# Edits to a nanobody designed against a fungal Ecp2 domain protein

The target is an Ecp2 effector protein domain-containing protein from Sordariomycetes: MYFAATIALFLGAASSALALPTPNVSTVAAAAAKVLVKVDLPAPNNWLTASRLYPSNVIAAYNAELAAYDAESWNAHILEKCQGFRDCTSTASYQGTNSGSTGGRYWFGEVYRGGPTTAADYERVPDASLGVTNSQMYTIKA

The starting binder is a 113-residue nanobody (VHH): QVQLQESGGGLVQAGGSLRLSCAASGNKIYYKNMGWYRQAPGKEREFVAAIDSDGDAYYADSVKGRFTISRDNAKNTVYLQMNSLKPEDTAVYYCASYLPLYWGQGTQVTVSS

Folding the sequences together gives this model.
Amino acid sequence: MYFAATIALFLGAASSALALPTPNVSTVAAAAAKVLVKVDLPAPNNWLTASRLYPSNVIAAYNAELAAYDAESWNAHILEKCQGFRDCTSTASYQGTNSGSTGGRYWFGEVYRGGPTTAADYERVPDASLGVTNSQMYTIKA
Amino acid sequence: QVQLQESGGGLVQAGGSLRLSCAASGNKIYYKNMGWYRQAPGKEREFVAAIDSDGDAYYADSVKGRFTISRDNAKNTVYLQMNSLKPEDTAVYYCASYLPLYWGQGTQVTVSS
């Protein structure tokens, strides 16, 4: 399901006498939905956000067990999180290895403010011990 | 290749203060940016604060003015001073480094009303 919809339903109108609010019900959701497009980054997909985004522009960060998602569904989850923040302008999703106290591999994702991004806002992480794979980066259009 | 150990959590009354510490060890190239994240029961982990290698600090809007992040590079330790605590600050707080690829086991902060 997507926000851009459309549809129907509901509003706080008084129903005095069935006067519904205007039909449409303006769909705040449609008006608020952002359109994000994928940033074109060359393979391999071992990209993380660079210093213009992290830490200065991070809004929120998320993680999950690998079994709960695949790369596509995790990326979709992070895009949905961006829709929940008015200031969100870009997202990052990827797999990585937490080599801190817990160990293990996880999905990671972040949502960012700071306006549209380009490839210059990302950097590769070639260190295999960090295990950054399946990077997908999305941005509002410039 | 990085160990992060949080400490300083506990139970505190609303309006109170706590100071969290995060000691880092292992490969120093991963200590450039460090931060704190938190996760309340049933919610996703959220950003709290970060500090870069120049010492510039960044905060989530919900904690600005109440929390202060700092670092001691000689000890490889990052601190989070939390003042004016509210029940909604109750969470497990995680120290993280290098764009949250590394985080520790967390320390519980509970703020009672």

In the starting complex, the binder's CDR3 loop and adjoining Trp103 cover a largely hydrophobic patch formed by target Leu48, Tyr94, Tyr106, Phe108, Leu130 and Val132. Residues from CDR1, CDR2 and the framework meet the target stretch from Tyr54 to Tyr62. Numbering is sequential along each chain. Nothing here is measured: the structures are predicted, and each effect on binding is computed from the modelled interface. Each step edits the parent sequence, meaning the best design so far.

Step 1. Tyr30Trp/Asn33Leu changes CDR1, where Tyr30 hydrogen-bonds to target Asp127 and touches target Leu130, and Asn33 rests against target Tyr54. In simulations of the complex, the variant is predicted to bind far less favorably than the parent sequence. It cannot be placed reliably on the target, so no contacts explain the loss, and neither edit can be singled out.

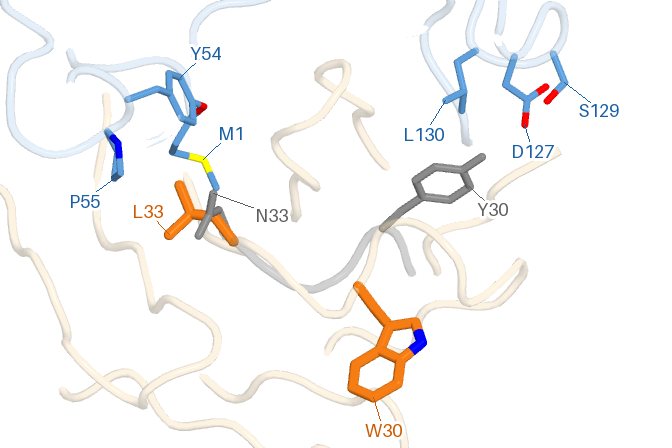
Tyr30Trp/Asn33Leu near target Tyr54, Pro55, Asp127 and Leu130, with old side chains gray, new ones orange and target residues blue. These views use one predicted model apiece and draw its polar contacts as dashes; a bond that most other predictions lack is treated as absent in the text.

Step 2. Leu101Ile/Tyr102Asp changes CDR3. Leu101 sits among target Leu48, Tyr94, Phe108, Leu130 and Val132, while Tyr102 lies against target Ser99 and Leu130. Per the model, the pair probably lowers affinity sharply. No dependable binding geometry emerges. A charge beside the hydrophobic patch and a β-branched side chain within it are both plausible causes.

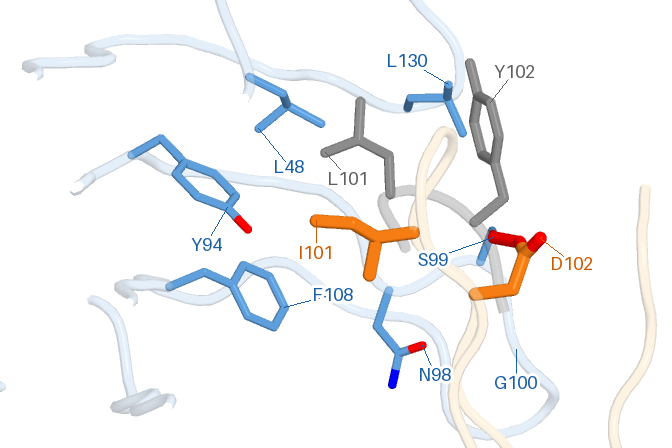
Leu101Ile/Tyr102Asp with target Leu48, Tyr94, Ser99, Phe108 and Leu130.

Step 3. Leu99Ala/Leu101Asn replaces Leu99, which touches target Leu48, Thr49 and Tyr54, along with Leu101 in the hydrophobic patch. Under these edits, predicted affinity moves downward. The binder's placement is again uncertain, but shortening one leucine and making the other polar presumably leaves the patch poorly covered.

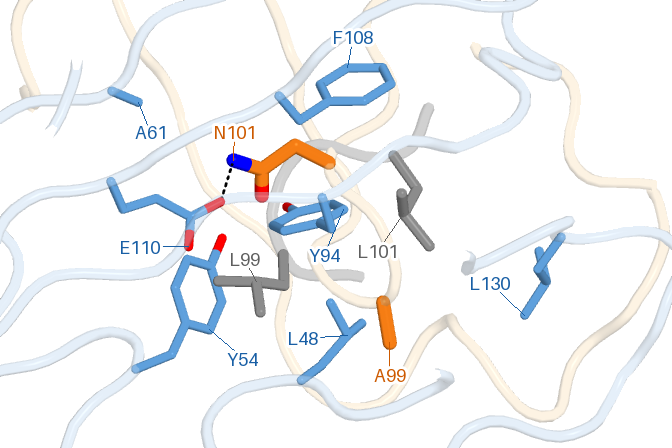
Leu99Ala/Leu101Asn with target Leu48, Tyr54, Tyr94 and Phe108.

Step 4. Tyr30Thr/Ala50Val alters Tyr30, the partner of target Asp127 and Leu130, and Ala50 in CDR2, which touches target Pro55. In simulations, this variant is predicted to bind less favorably than the parent sequence. Val50 still meets target Pro55, but Thr30 makes no lasting contact, and binder Tyr98 loses target Leu130. Removing the ring is a likely cause, although the bulkier valine may contribute.

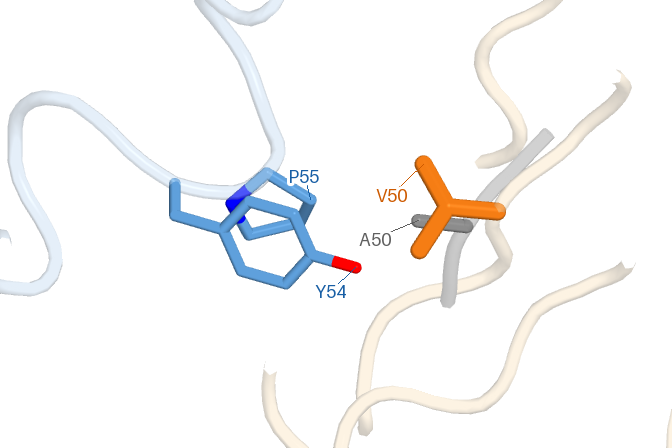
Ala50Val with target Tyr54 and Pro55.

Step 5. Asp52Asn/Pro100Ala changes Asp52 in CDR2, which has no stable target contact, and Pro100 in CDR3, which only grazes target Tyr54, Tyr94, Phe108 and Glu110. Per the model, the pair probably boosts affinity, and both edits enter the parent sequence. Asn52 gains no contact and Ala100 just brushes target Phe108, but binder Leu99 gains a backbone hydrogen bond to target Tyr54. Removing proline may let the loop settle, though the lost charge at position 52 could also matter.

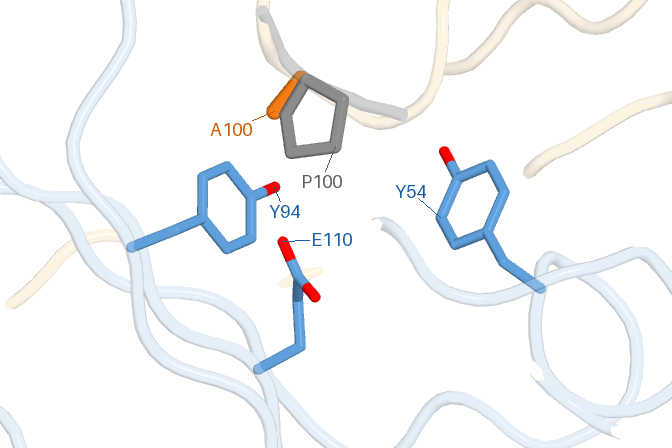
Pro100Ala with target Tyr54, Tyr94 and Glu110.

Step 6. Tyr31Leu/Leu101Phe changes Tyr31 in CDR1, which lacks a lasting contact, and Leu101, now against target Leu48, Tyr94, Gly96 and Phe108. Under these edits, predicted affinity moves upward, and both are carried forward. Leu31 stays unengaged. Phe101 keeps the leucine's partners and adds target Leu130, Val132 and a main-chain hydrogen bond with target Ser99. Binder Phe47 forms a similar bond with target Ala61, while the bond gained in step 5 disappears. Fuller coverage of the patch may help, but neither edit is tested alone.

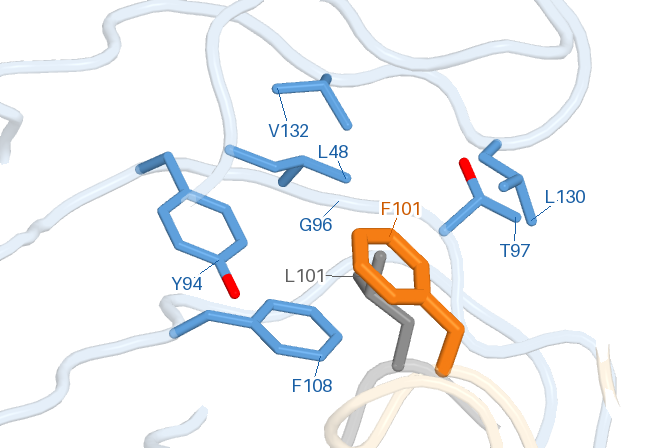
Leu101Phe with target Leu48, Tyr94, Phe108, Leu130 and Val132.

Step 7. Ala100Pro/Phe101Leu restores two starting residues, replacing the alanine now resting on target Phe108 and the ring that spans the patch. From the simulations, the variant is expected to bind far less favorably than the parent sequence. Pro100 makes only glancing contacts, Leu101 retains just target Gly96, Phe108 and Leu130, and the main-chain bonds to target Ser99 and Ala61 are lost. Proline's rigid backbone may keep the loop from seating.

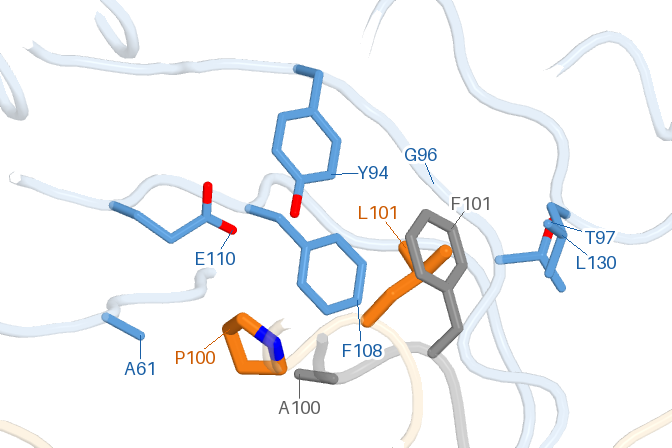
Ala100Pro/Phe101Leu with target Ala61, Tyr94, Gly96, Phe108 and Leu130.

Step 8. Ala100Leu/Phe101Leu replaces the same two residues over target Phe108 and its neighbors. Per the model, this probably lowers affinity. Leu100 reaches target Ala61 and Phe108, and Leu101 keeps the bond to target Ser99, but binder Phe47 loses its hold on target Ala61. The variant differs from that of step 7 only at position 100, so leucine appears less costly there than proline, although it may crowd the interface.

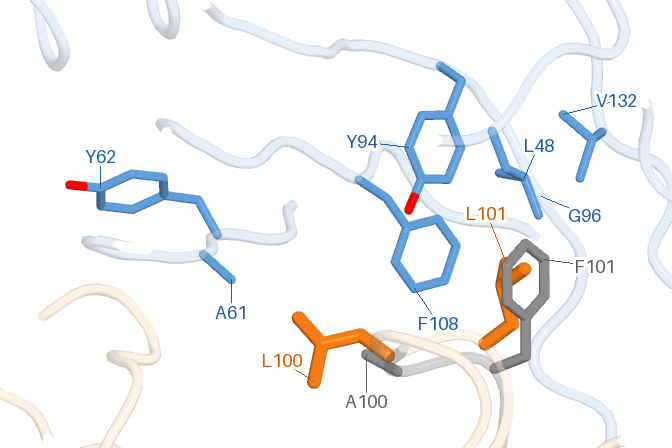
Ala100Leu/Phe101Leu with target Leu48, Ala61, Tyr94 and Phe108.

Step 9. Ala57Gly/Phe101Leu changes Ala57 in CDR2, which has no stable contact, and the patch-spanning Phe101. Under these edits, computed affinity moves upward, and the variant becomes the parent sequence. Leu101 touches target Leu48, Gly96, Phe108 and Val132 and keeps the bond to target Ser99. Gly57 gains no contact, and binder Tyr30 trades target Asp127 for Pro126. The contacts do not explain the gain, but the tolerance of Leu101 here points to position 100 as the likely problem in steps 7 and 8.

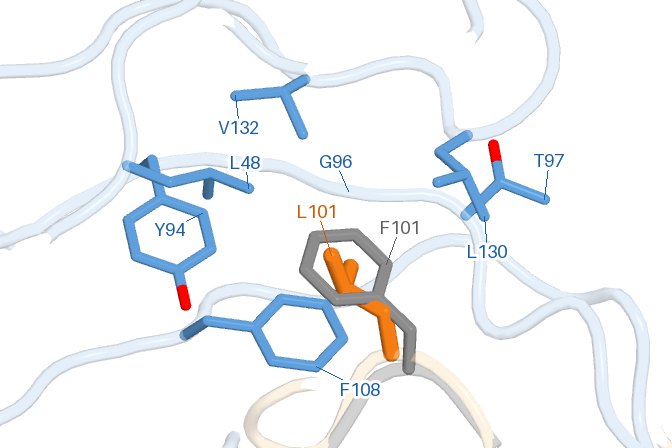
Phe101Leu with target Leu48, Gly96, Phe108 and Val132.

Step 10. Asn33Met/Tyr102Trp enlarges Asn33, which touches target Pro55, and Tyr102, which lies along target Ser99, Gly100 and Leu130. In simulations, the variant is predicted to bind much less favorably than the parent sequence. Met33 adds target Tyr54, and Trp102 hydrogen-bonds to target Ser99 but leaves target Gly100. Binder Arg45 loses its main-chain bond with target Asn63, suggesting that the extra bulk shifts the framework.

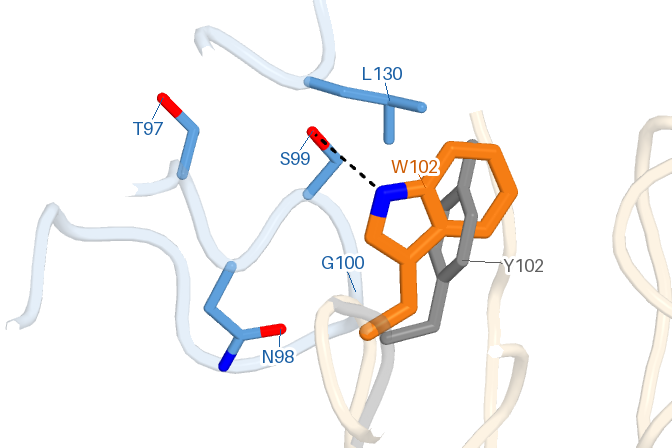
Tyr102Trp with target Ser99, Gly100 and Leu130.

Step 11. Tyr30Phe/Leu101Asn alters Tyr30, against target Pro126 and Leu130, and Leu101, against target Leu48, Gly96, Phe108 and Val132. Per the model, the pair probably lowers affinity greatly. Phe30 touches target Asp127 and Leu130, whereas Asn101 keeps only the main-chain bond to target Ser99. As in step 3, a polar amide seems a poor match for the hydrophobic patch, though the missing hydroxyl at position 30 may add to the loss.

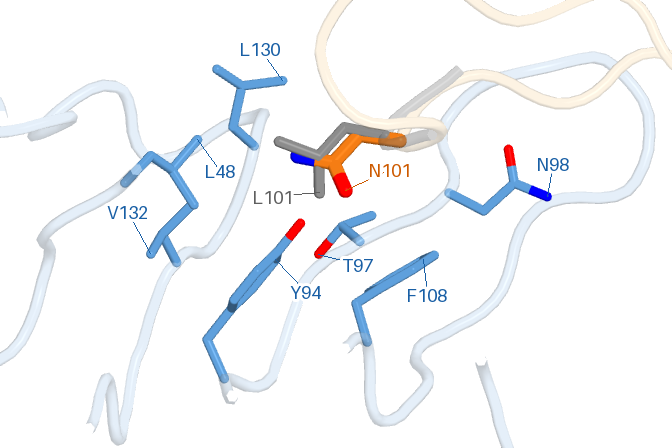
Leu101Asn with target Leu48, Tyr94, Phe108 and Val132.

Step 12. Tyr98Ser/Leu101Phe changes Tyr98 in CDR3, which contacts target Leu48, Pro126 and Leu130, together with Leu101 in the patch. Under these edits, predicted affinity falls steeply. Phe101 recovers its broad contacts from step 6, but Ser98 has no steady partner. Since phenylalanine is accommodated in that earlier step, losing the Tyr98 ring is the likelier cause.

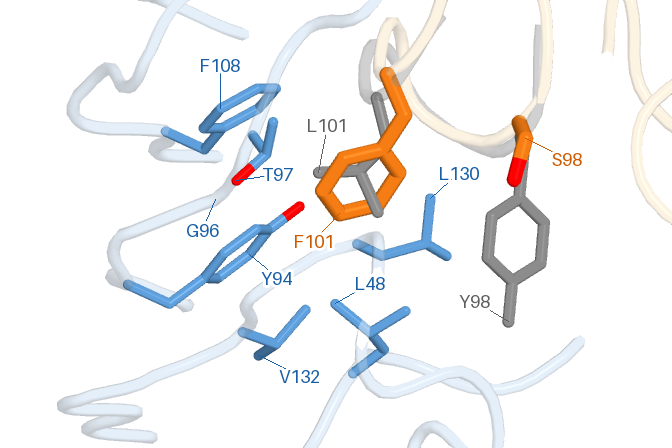
Tyr98Ser/Leu101Phe with target Leu48, Tyr94, Phe108 and Leu130.

Step 13. Tyr58Lys/Tyr102Asn replaces Tyr58 in CDR2, which lies on target Pro55 and Ser56, and Tyr102, on target Ser99, Gly100 and Leu130. From the simulations, the variant is expected to bind far less favorably than the parent sequence. Lys58 retains only target Ser56, and Asn102 only target Ser99, to whose backbone it hydrogen-bonds. New polar contacts apparently cannot replace rings covering target Pro55 and Leu130.

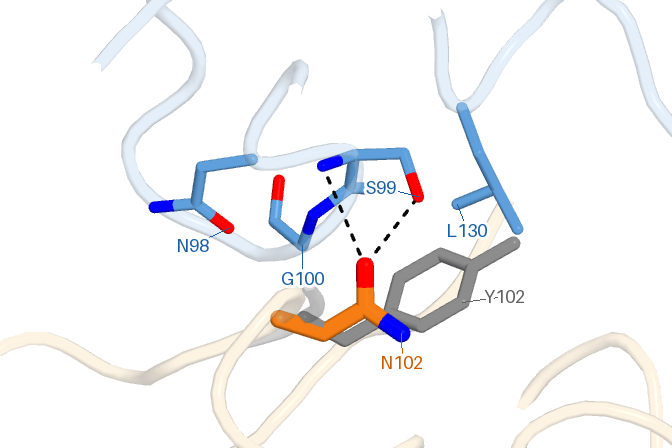
Tyr102Asn with target Ser99, Gly100 and Leu130.

Step 14. Leu101Asp/Tyr102His changes the leucine in the patch and the tyrosine beside target Ser99, Gly100 and Leu130. Per the model, the pair probably weakens binding severely. Asp101 keeps only target Phe108 and the bond to target Ser99, while His102 loses target Gly100. The cost of burying a carboxylate among nonpolar side chains is a likely reason.

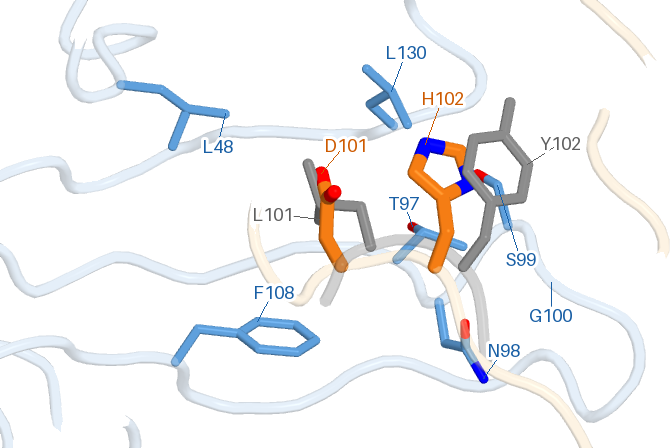
Leu101Asp/Tyr102His with target Leu48, Ser99, Gly100, Phe108 and Leu130.

Step 15. Ala100Ile/Tyr102Phe alters Ala100, on target Phe108, and Tyr102, on target Ser99, Gly100 and Leu130. Under these edits, predicted affinity moves sharply downward. Phe102 keeps the tyrosine's partners. Ile100 adds target Ala61, while the framework loses its main-chain bonds to target Ala61 and Asn63. The resemblance to step 8 suggests crowding at position 100, although a role for the Tyr102 hydroxyl cannot be excluded.

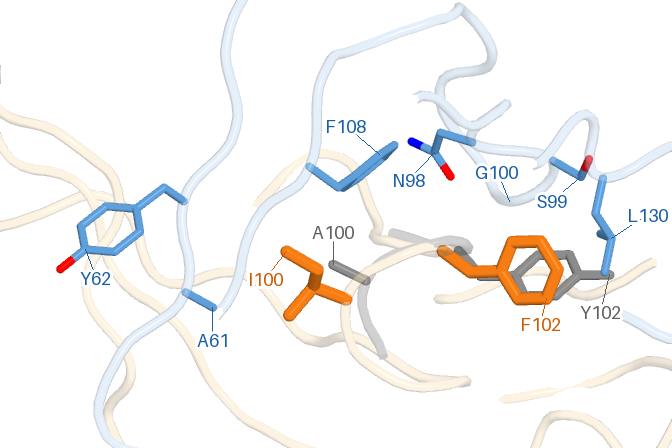
Ala100Ile/Tyr102Phe with target Ala61, Ser99, Phe108 and Leu130.

The best design overall comes from step 9. It carries Tyr31Leu/Asp52Asn/Ala57Gly/Pro100Ala, has a confidently modelled interface, and is predicted to bind far more favorably than the starting binder.

Its sequence is: QVQLQESGGGLVQAGGSLRLSCAASGNKIYLKNMGWYRQAPGKEREFVAAINSDGDGYYADSVKGRFTISRDNAKNTVYLQMNSLKPEDTAVYYCASYLALYWGQGTQVTVSS

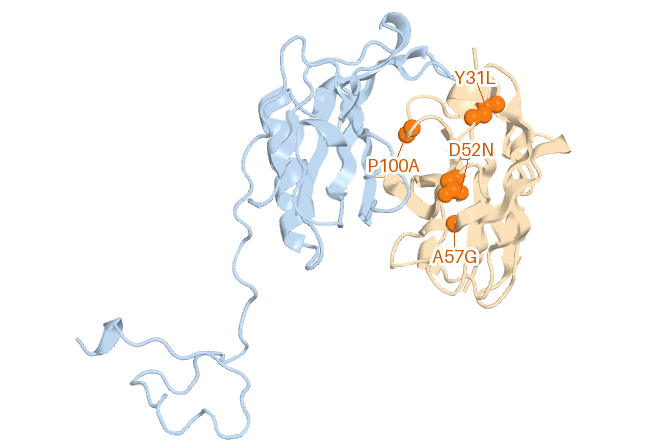
The whole final complex, with the target pale blue, the binder pale orange and side chains that differ from the start as orange spheres.

For this target, the predictions favor a hydrophobic CDR3 laid across target Leu48, Phe108 and Leu130. In the binder, that means leucine or phenylalanine at 101, leucine at 99, tyrosines at 98 and 102, and a small alanine at 100. Around this core, binder Tyr30 covers target Pro126 and Leu130, while binder Asn33, Ala50 and Tyr58 surround target Pro55. Framework Arg45, Phe47 and Trp103 form main-chain hydrogen bonds with target Asn63, Ala61 and Ser101, respectively.

Because the edits come in pairs, the preference at any single position is an inference. The predictions disfavor polar or charged side chains at binder position 101, proline or bulky residues at 100, and small or polar replacements for the tyrosines at 30, 58 and 98. Every variant that replaces Tyr102, even with another aromatic residue, is predicted to bind much less well.